Interviewer: What chemical problem does this site pose?

Designer: It mixes hydrophobic side chains, exposed backbone and charges of both signs, so a binder must cover greasy surface while satisfying the polar groups beside it. The target is a bacterial FlgD/Vpr Ig-like domain-containing protein, and the binder is a nanobody. All structures and outcomes here are computed, and experiments could disagree.

Interviewer: The target sequence is: MERTGEYAVRPARHRLYQNSPNPFNEKTTIRFEIPQTGLVSLCIYNVSGQLLRELMHGYRNAGCYRVTWDGRDSLGRSVASGVYFYSLKATGYRETRKMVLLR

The starting nanobody is: QVQLQESGGGLVQAGGSLRLSCAASGSISNFAAIGWYRQAPGKQRELVAAITSGGRTGYANSVKGRFTISRDNAANTVYLQMNSLKPEDTAVYYCNVLLYNSDDDLDMYWGQGTQVTVSS

Predicted structure:
């Protein structure tokens, strides 16, 4: 799994975007913005609340980010089709959105 | 707001067939996906079949070739035709709808579930 970041303009606020494409069959891109430097995590959960994958964890500068998920868990195994949640946690901010994997 | 009502569950012998229906109250024209999940006792809820707004369908491997999802737009209803049923298909079946909202996020709706029991 590749994580990518992009720094164009310092955002004024936190923002978590809907993944694209959605629904997806192979991979999808999650975009988000953080207005201040700090600890960031981006995690994938199934409908039962189980953590499947940590796409990003660590110290990040303020900026705009794009992260790709390939539909695989932390052991590299393809997950089943279904609804999945992606949750962004940053300083003073938490947001969770839904995505649809349909192979 | 959308409410979902499943029907068509029941007791059936192995090898038999059932047709589940899910009627939606309210508009589902802006859906991302509509589908069926099932949950057997002691197991996690799993996707059985889904259809996207673009018409693409997907099925769990365990039901491919036996189950067919379909929609009736005029009746605002989604169906699951279940053929060649096995005892392993015994579960509560839930209708699920994901709708885009004004923030491009997804609102998720579940039905109350309908029991399917397949006797050996």
């Amino acid at each position: 799994m590749e994580r990518t970041g992009e720094y164009a303009v310092r955002p004024a606020r936190h923002r978590l975007y809907q993944n694209s494409p959605n629904p997806f069959n192979e991979k999808t891109t999650i975009r988000f913005e953080i207005p201040q430097t700090g600890l960031v995590s981006l995690c994938i959960y199934n409908v039962s609340g189980q953590l499947l994958r940590e796409l990003m964890h660590g110290y990040r500068n303020a900026g705009c980010y794009r992260v790709t998920w390939d539909g695989r868990d932390s052991l590299g195994r393809s997950v089943a089709s279904g609804v999945y949640f992606y949750s962004l946690k940053a300083t003073g901010y938490r947001e969770t959105r839904k995505m649809v994997l349909l192979r | 707001q959308v409410q979902l009502q499943e029907s068509g569950g029941g007791l059936v012998q192995a090898g038999g067939s059932l047709r589940l229906s899910c009627a939606a109250s309210g508009s589902i024209s802006n859906f991302a996906a509509i589908g069926w999940y099932r949950q057997a006792p002691g197991k996690q809820r799993e996707l059985v079949a889904a259809i996207t707004s673009g018409g693409r369908t997907g099925y769990a491997n365990s039901v491919k070739g036996r189950f067919t999802i379909s929609r009736d737009n005029a009746a605002n209803t989604v169906y699951l035709q279940m053929n060649s049923l096995k005892p392993e298909d015994t579960a509560v079946y839930y209708c699920n709808v994901l709708l885009y909202n004004s923030d491009d996020d997804l609102d998720m709706y579940w039905g109350q579930g309908t029991q399917v029991t397949v006797s050996s």

With residues numbered sequentially along each chain, where does the binder sit?

Designer: Its framework meets the target's Gln50 and Ser81 to Val83, its CDR2 loop reaches Leu102, and CDR3 lies along Arg97 and Lys98.

Interviewer: The first round puts tyrosine in place of Thr52, in CDR2. Would that beat the starting design?

Designer: Probably not; it is predicted to fall far short. Threonine only grazes the target's Pro23 and Leu102, whereas tyrosine packs against Val100 and Leu102. Contacts appear elsewhere too, but the binder's Arg56 and Tyr100 lose hydrogen bonds to target backbone. The ring may be too bulky.

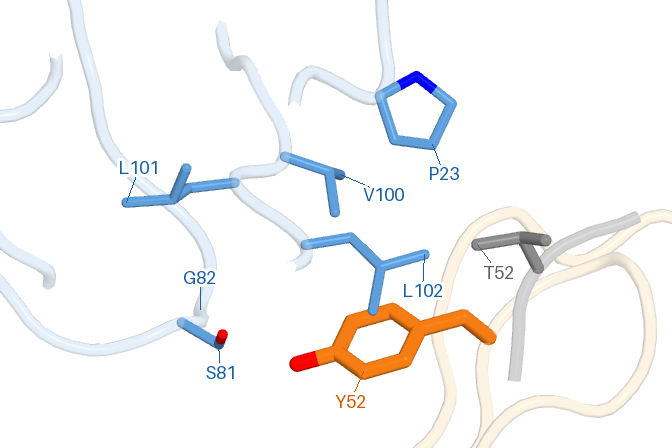
Tyrosine (orange) in place of Thr52 (gray), with target residues including Pro23, Val100 and Leu102 in blue. Only one of the repeated predictions is pictured each time, with dashes for its possible hydrogen bonds; the description keeps to bonds found in a majority of the models.

Interviewer: Does histidine in place of Thr52, with leucine in place of CDR3's Asp107, gain or lose affinity?

Designer: It loses a great deal, by prediction. Asp107 only brushes the target's Lys98, and the variant has no reliable placement, so contacts cannot identify the culprit.

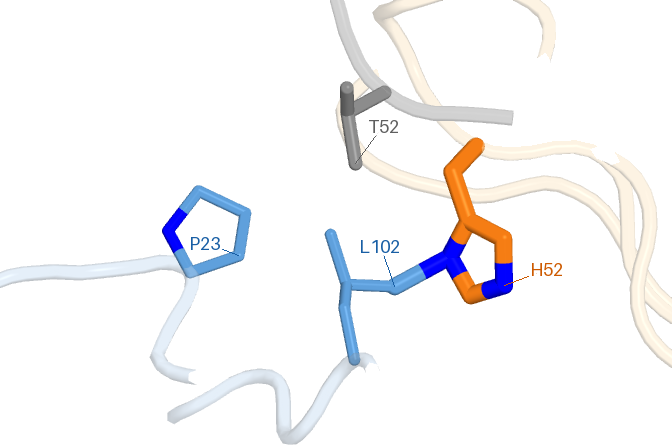
Histidine in place of Thr52, with the target's Pro23 and Leu102.

Interviewer: With tyrosine in place of Arg56, in CDR2, is the binder less sticky?

Designer: Yes, less sticky in the model. Both residues pack against the target's Leu102 and hydrogen-bond to its backbone, so the contacts leave the loss unexplained.

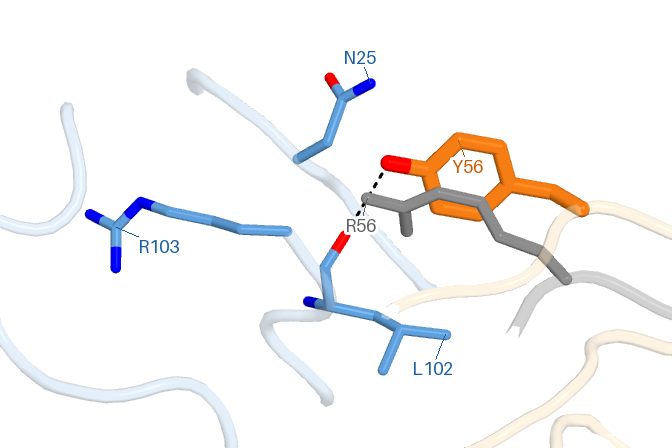
Tyrosine in place of Arg56, with the target's Asn25, Leu102 and Arg103.

Interviewer: Is asparagine in place of Asp105, in CDR3, likely to gain or lose affinity?

Designer: Likely neither; predicted affinity holds. Both rest against the target's Arg97, suggesting the negative charge adds little. The starting design remains the best design so far.

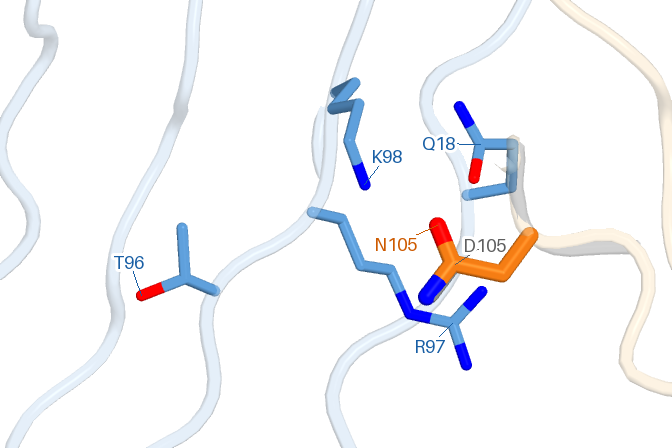
Asparagine in place of Asp105, with the target's Gln18, Arg97 and Lys98.

Interviewer: Would glutamate in place of Met108, also in CDR3, bind better?

Designer: Probably not; it is modelled as far weaker. Methionine covers the target's Val83, Phe85 and Lys98, while glutamate merely skims Lys98. The binder's Tyr37 and Leu98 also lose contacts with Val83, and Gln44 loses its hydrogen bond to the target's Gln50. This hydrophobic patch probably resists burying a charge.

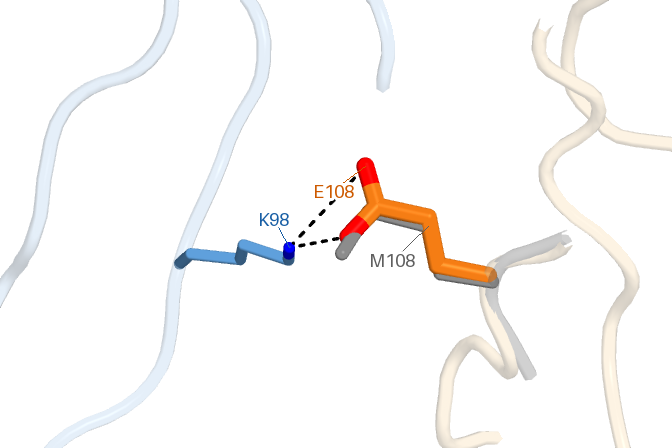
Glutamate in place of Met108 near the target's Lys98, with the old binder laid onto the new pose.

Interviewer: What happens to affinity with histidine in place of Leu98 and tyrosine in place of Asp105?

Designer: Predicted affinity drops sharply. These CDR3 positions originally pack against the target's Val83 and Arg97, respectively, but the variant finds no dependable pose. Polar histidine may suit Val83 poorly, though either mutation could be responsible.

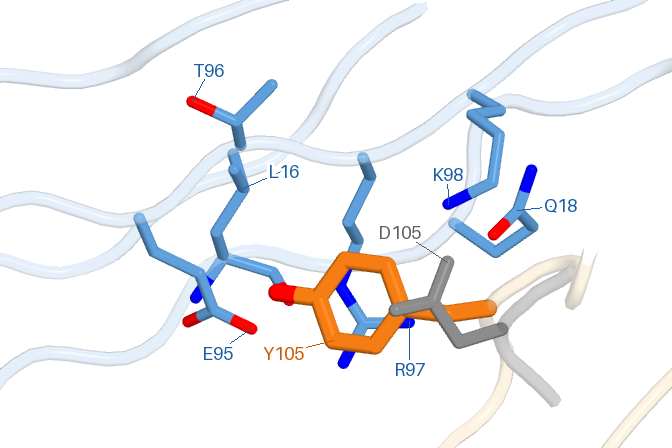
Tyrosine in place of Asp105, laid onto the earlier pose, with the target's Glu95, Arg97 and Lys98.

Interviewer: Next CDR3 takes tryptophan in place of Tyr100, glycine in place of Asp104, valine in place of Leu106 and glutamate in place of Met108. Less sticky?

Designer: Yes, much less, the model predicts. Originally Tyr100 bonds to the backbone of the target's Asn22, Asp104 grazes Gln18 and Arg97, and Leu106 holds Lys98 through packing and a backbone hydrogen bond. The new pose is uncertain. Glutamate at 108 is harmful alone and may be enough to explain this.

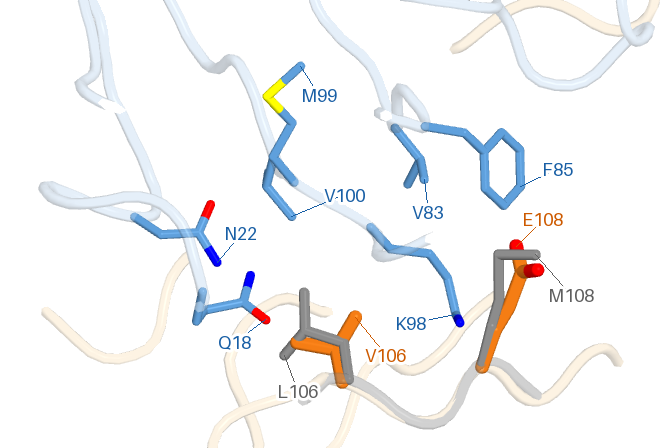
Valine in place of Leu106 and glutamate in place of Met108, laid onto the earlier pose, with the target's Val83, Phe85 and Lys98.

Interviewer: How would you assess threonine in place of CDR2's Gly58, with arginine in place of Asp105?

Designer: Likely to gain affinity, by prediction. Glycine hardly reaches the target's Leu102; threonine packs against it and bonds to Arg103's backbone. Arginine forms a salt bridge with the target's Glu95, despite the like charge of Arg97 nearby. The binder's Asp103 also escapes Glu95's repulsion and pairs with the target's Arg15. Credit cannot be divided, and both mutations carry forward.

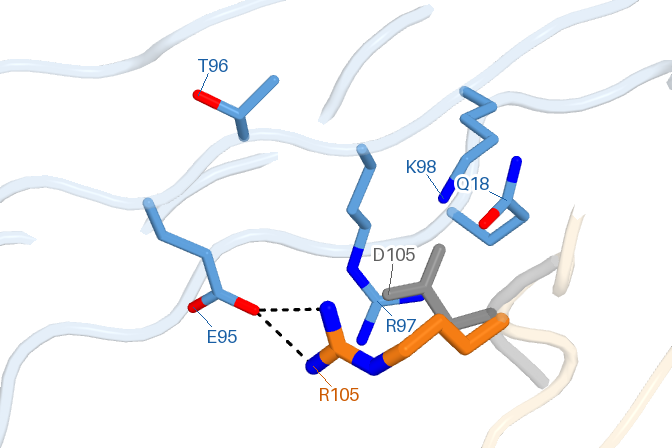
Arginine in place of Asp105, with the target's Glu95, Arg97 and Lys98.

Interviewer: Would aspartate in place of CDR1's Ala33, with leucine in place of Met108, beat the new best design so far?

Designer: Probably not; the prediction is far worse, with no trustworthy pose. Ala33 sits at the edge of the target's Val100 and Leu102, plausibly a poor home for charge, but replacing methionine on the Phe85 patch could also matter.

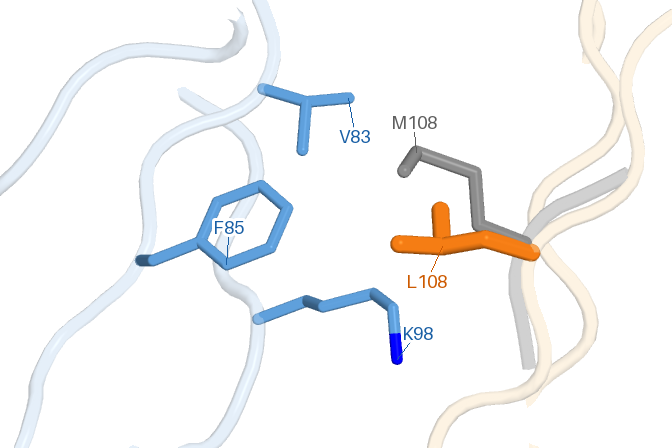
Leucine in place of Met108, laid onto the earlier pose, with the target's Val83, Phe85 and Lys98.

Interviewer: Does tyrosine in place of Thr58, with aspartate in place of Arg105, gain or lose?

Designer: It loses heavily in computed affinity. Tyrosine packs against the target's Ser81 and Leu102 but gives up the bond to Arg103. Aspartate pairs with Arg97 instead of Glu95, and the binder's Asp103 loses the target's Arg15. A new salt bridge apparently cannot offset the rest.

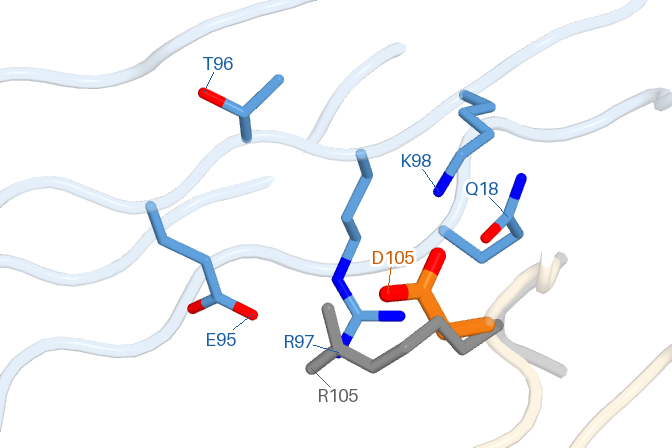
Aspartate in place of Arg105, with the target's Glu95, Arg97 and Lys98.

Interviewer: Is the binder less sticky with phenylalanine in place of Thr52?

Designer: Yes, it is expected to be. Like tyrosine, it turns light contact into packing against the target's Val100 and Leu102, while the binder's Leu47, Ala50 and Arg56 lose contacts. Removing the hydroxyl still leaves a loss, which points to the ring's bulk.

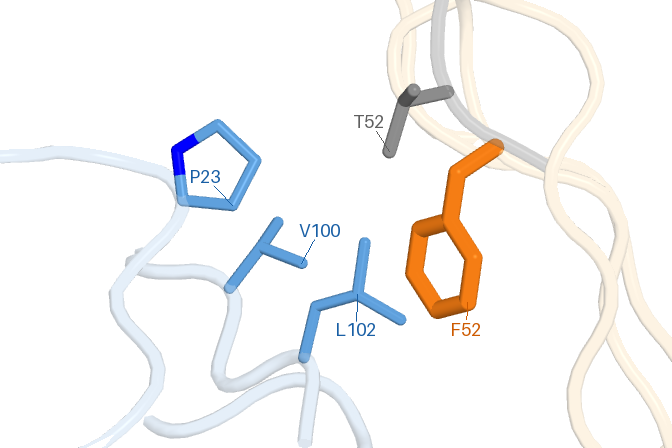
Phenylalanine in place of Thr52, with the target's Pro23, Val100 and Leu102.

Interviewer: Is leucine in place of Ala33 likely to gain or lose?

Designer: The model favors a gain. Leucine packs against the target's Val100 and Leu102, probably filling space that alanine leaves open. Some neighboring packing goes, but the binder's Tyr37 and Trp110 pick up the target's Val47, and Arg56 bonds to Arg103's backbone. Leu33 joins the best design so far.

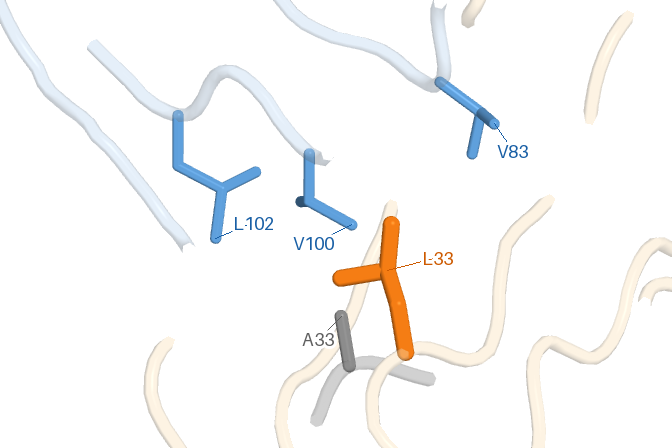
Leucine in place of Ala33, with the target's Val83, Val100 and Leu102.

Interviewer: Would leucine in place of Thr52, with glycine in place of Asp104, improve on that?

Designer: Probably not; predicted binding weakens. The new leucine packs against the target's Leu102, but the binder's Leu33 loses that contact and Arg56 its hydrogen bond there. Position 104 stays peripheral. Crowding or a looser CDR3 could be responsible.

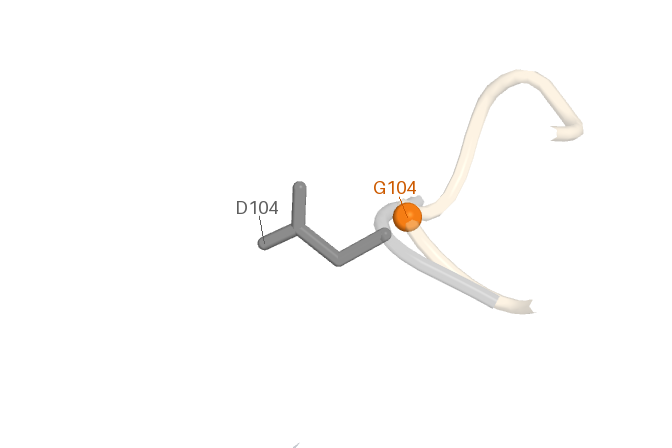
Glycine in place of Asp104, with no target residue near enough to be drawn.

Interviewer: Does valine in place of Thr58, with serine in place of CDR3's Asn96, change affinity?

Designer: Predicted affinity is about the same. Valine packs against the target's Leu102, which threonine now only brushes, while serine gives up a faint contact with Val83. The binder's Met108 trades the target's Phe85 for Val47, and Arg56 loses its bond to Leu102. Gains and losses may cancel; neither mutation is kept.

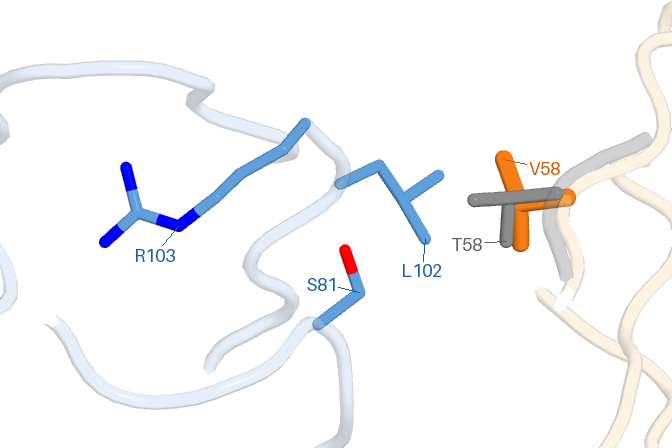
Valine in place of Thr58, with the target's Ser81, Leu102 and Arg103.

Interviewer: Now take leucine in place of Thr58, isoleucine in place of Leu98, valine in place of Asp104 and valine in place of Met108. Less sticky?

Designer: Yes, far less by prediction, and the pose is unresolved. Leu98 and Met108 both cover the target's Val83; shorter or differently branched replacements may fit badly, though no mutation is isolated.

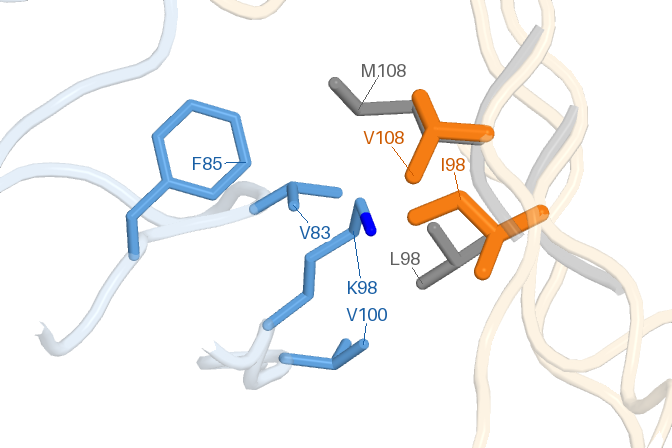
Valine in place of Met108 and isoleucine in place of Leu98, laid onto the earlier pose, with the target's Val83, Phe85 and Lys98.

Interviewer: How would you assess leucine in place of each of Ala32, Asn96 and Met108, with valine in place of Thr52?

Designer: Likely to gain, the model says, and all are kept. In CDR1, Leu32 reaches the target's Pro23 and Val100, where alanine has no steady contact. Val52 packs against Leu102 while staying threonine-sized. Leu96 still only grazes Val83, and Leu108 retains Phe85 and Lys98 but not Val83. Leu33 and Arg56 again lose contacts with the target's Leu102, so those seem dispensable. Added hydrophobic coverage may explain the gain, with no single mutation credited.

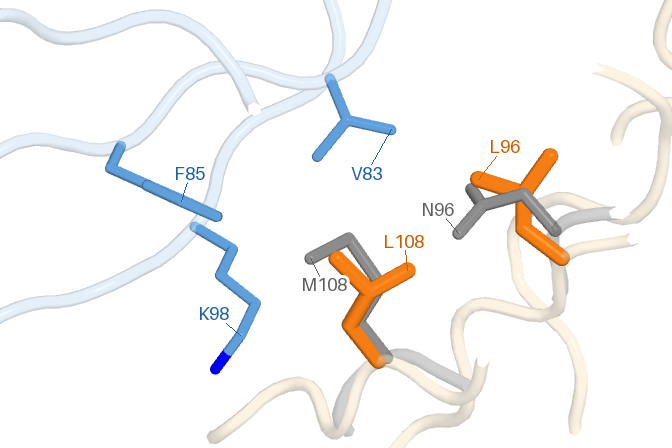
Leucine in place of both Met108 and Asn96, with the target's Val83, Phe85 and Lys98.

Interviewer: Which design is best overall?

Designer: That last one, predicted to bind far better than the start, with a confidently modelled interface: QVQLQESGGGLVQAGGSLRLSCAASGSISNFLLIGWYRQAPGKQRELVAAIVSGGRTTYANSVKGRFTISRDNAANTVYLQMNSLKPEDTAVYYCLVLLYNSDDRLDLYWGQGTQVTVSS

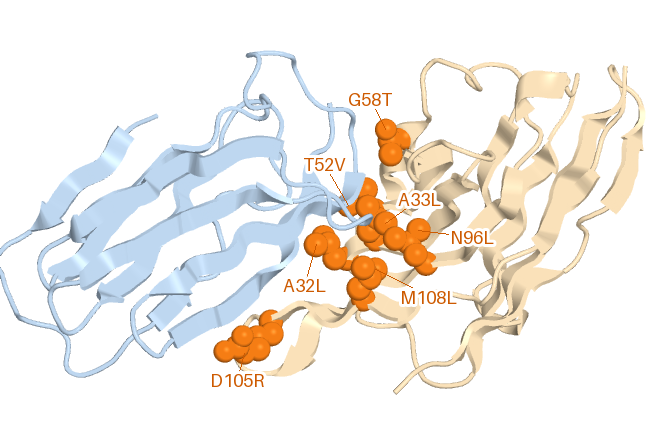
The final complex, with the target pale blue, the binder pale orange and side chains differing from the start as orange spheres.

Interviewer: What does this target want from a binder?

Designer: The predictions favor fitted aliphatic side chains over its Pro23, Val100 and Leu102: leucines at binder positions 32 and 33, and compact residues at 52 and 58. Its Val83, Phe85 and Lys98 suit leucine at 98 and 106, and leucine or methionine at 108. Arg56 and Arg105 supply a backbone hydrogen bond and a salt bridge to the target's Glu95, while framework residues Tyr37, Gln44, Arg45, Leu47 and Trp110 hold the target's Val47, Ser48 and Ser81 to Val83. The predictions argue against aromatic rings at 52, tyrosine at 56, glutamate at 108 and, less certainly, charge at 33.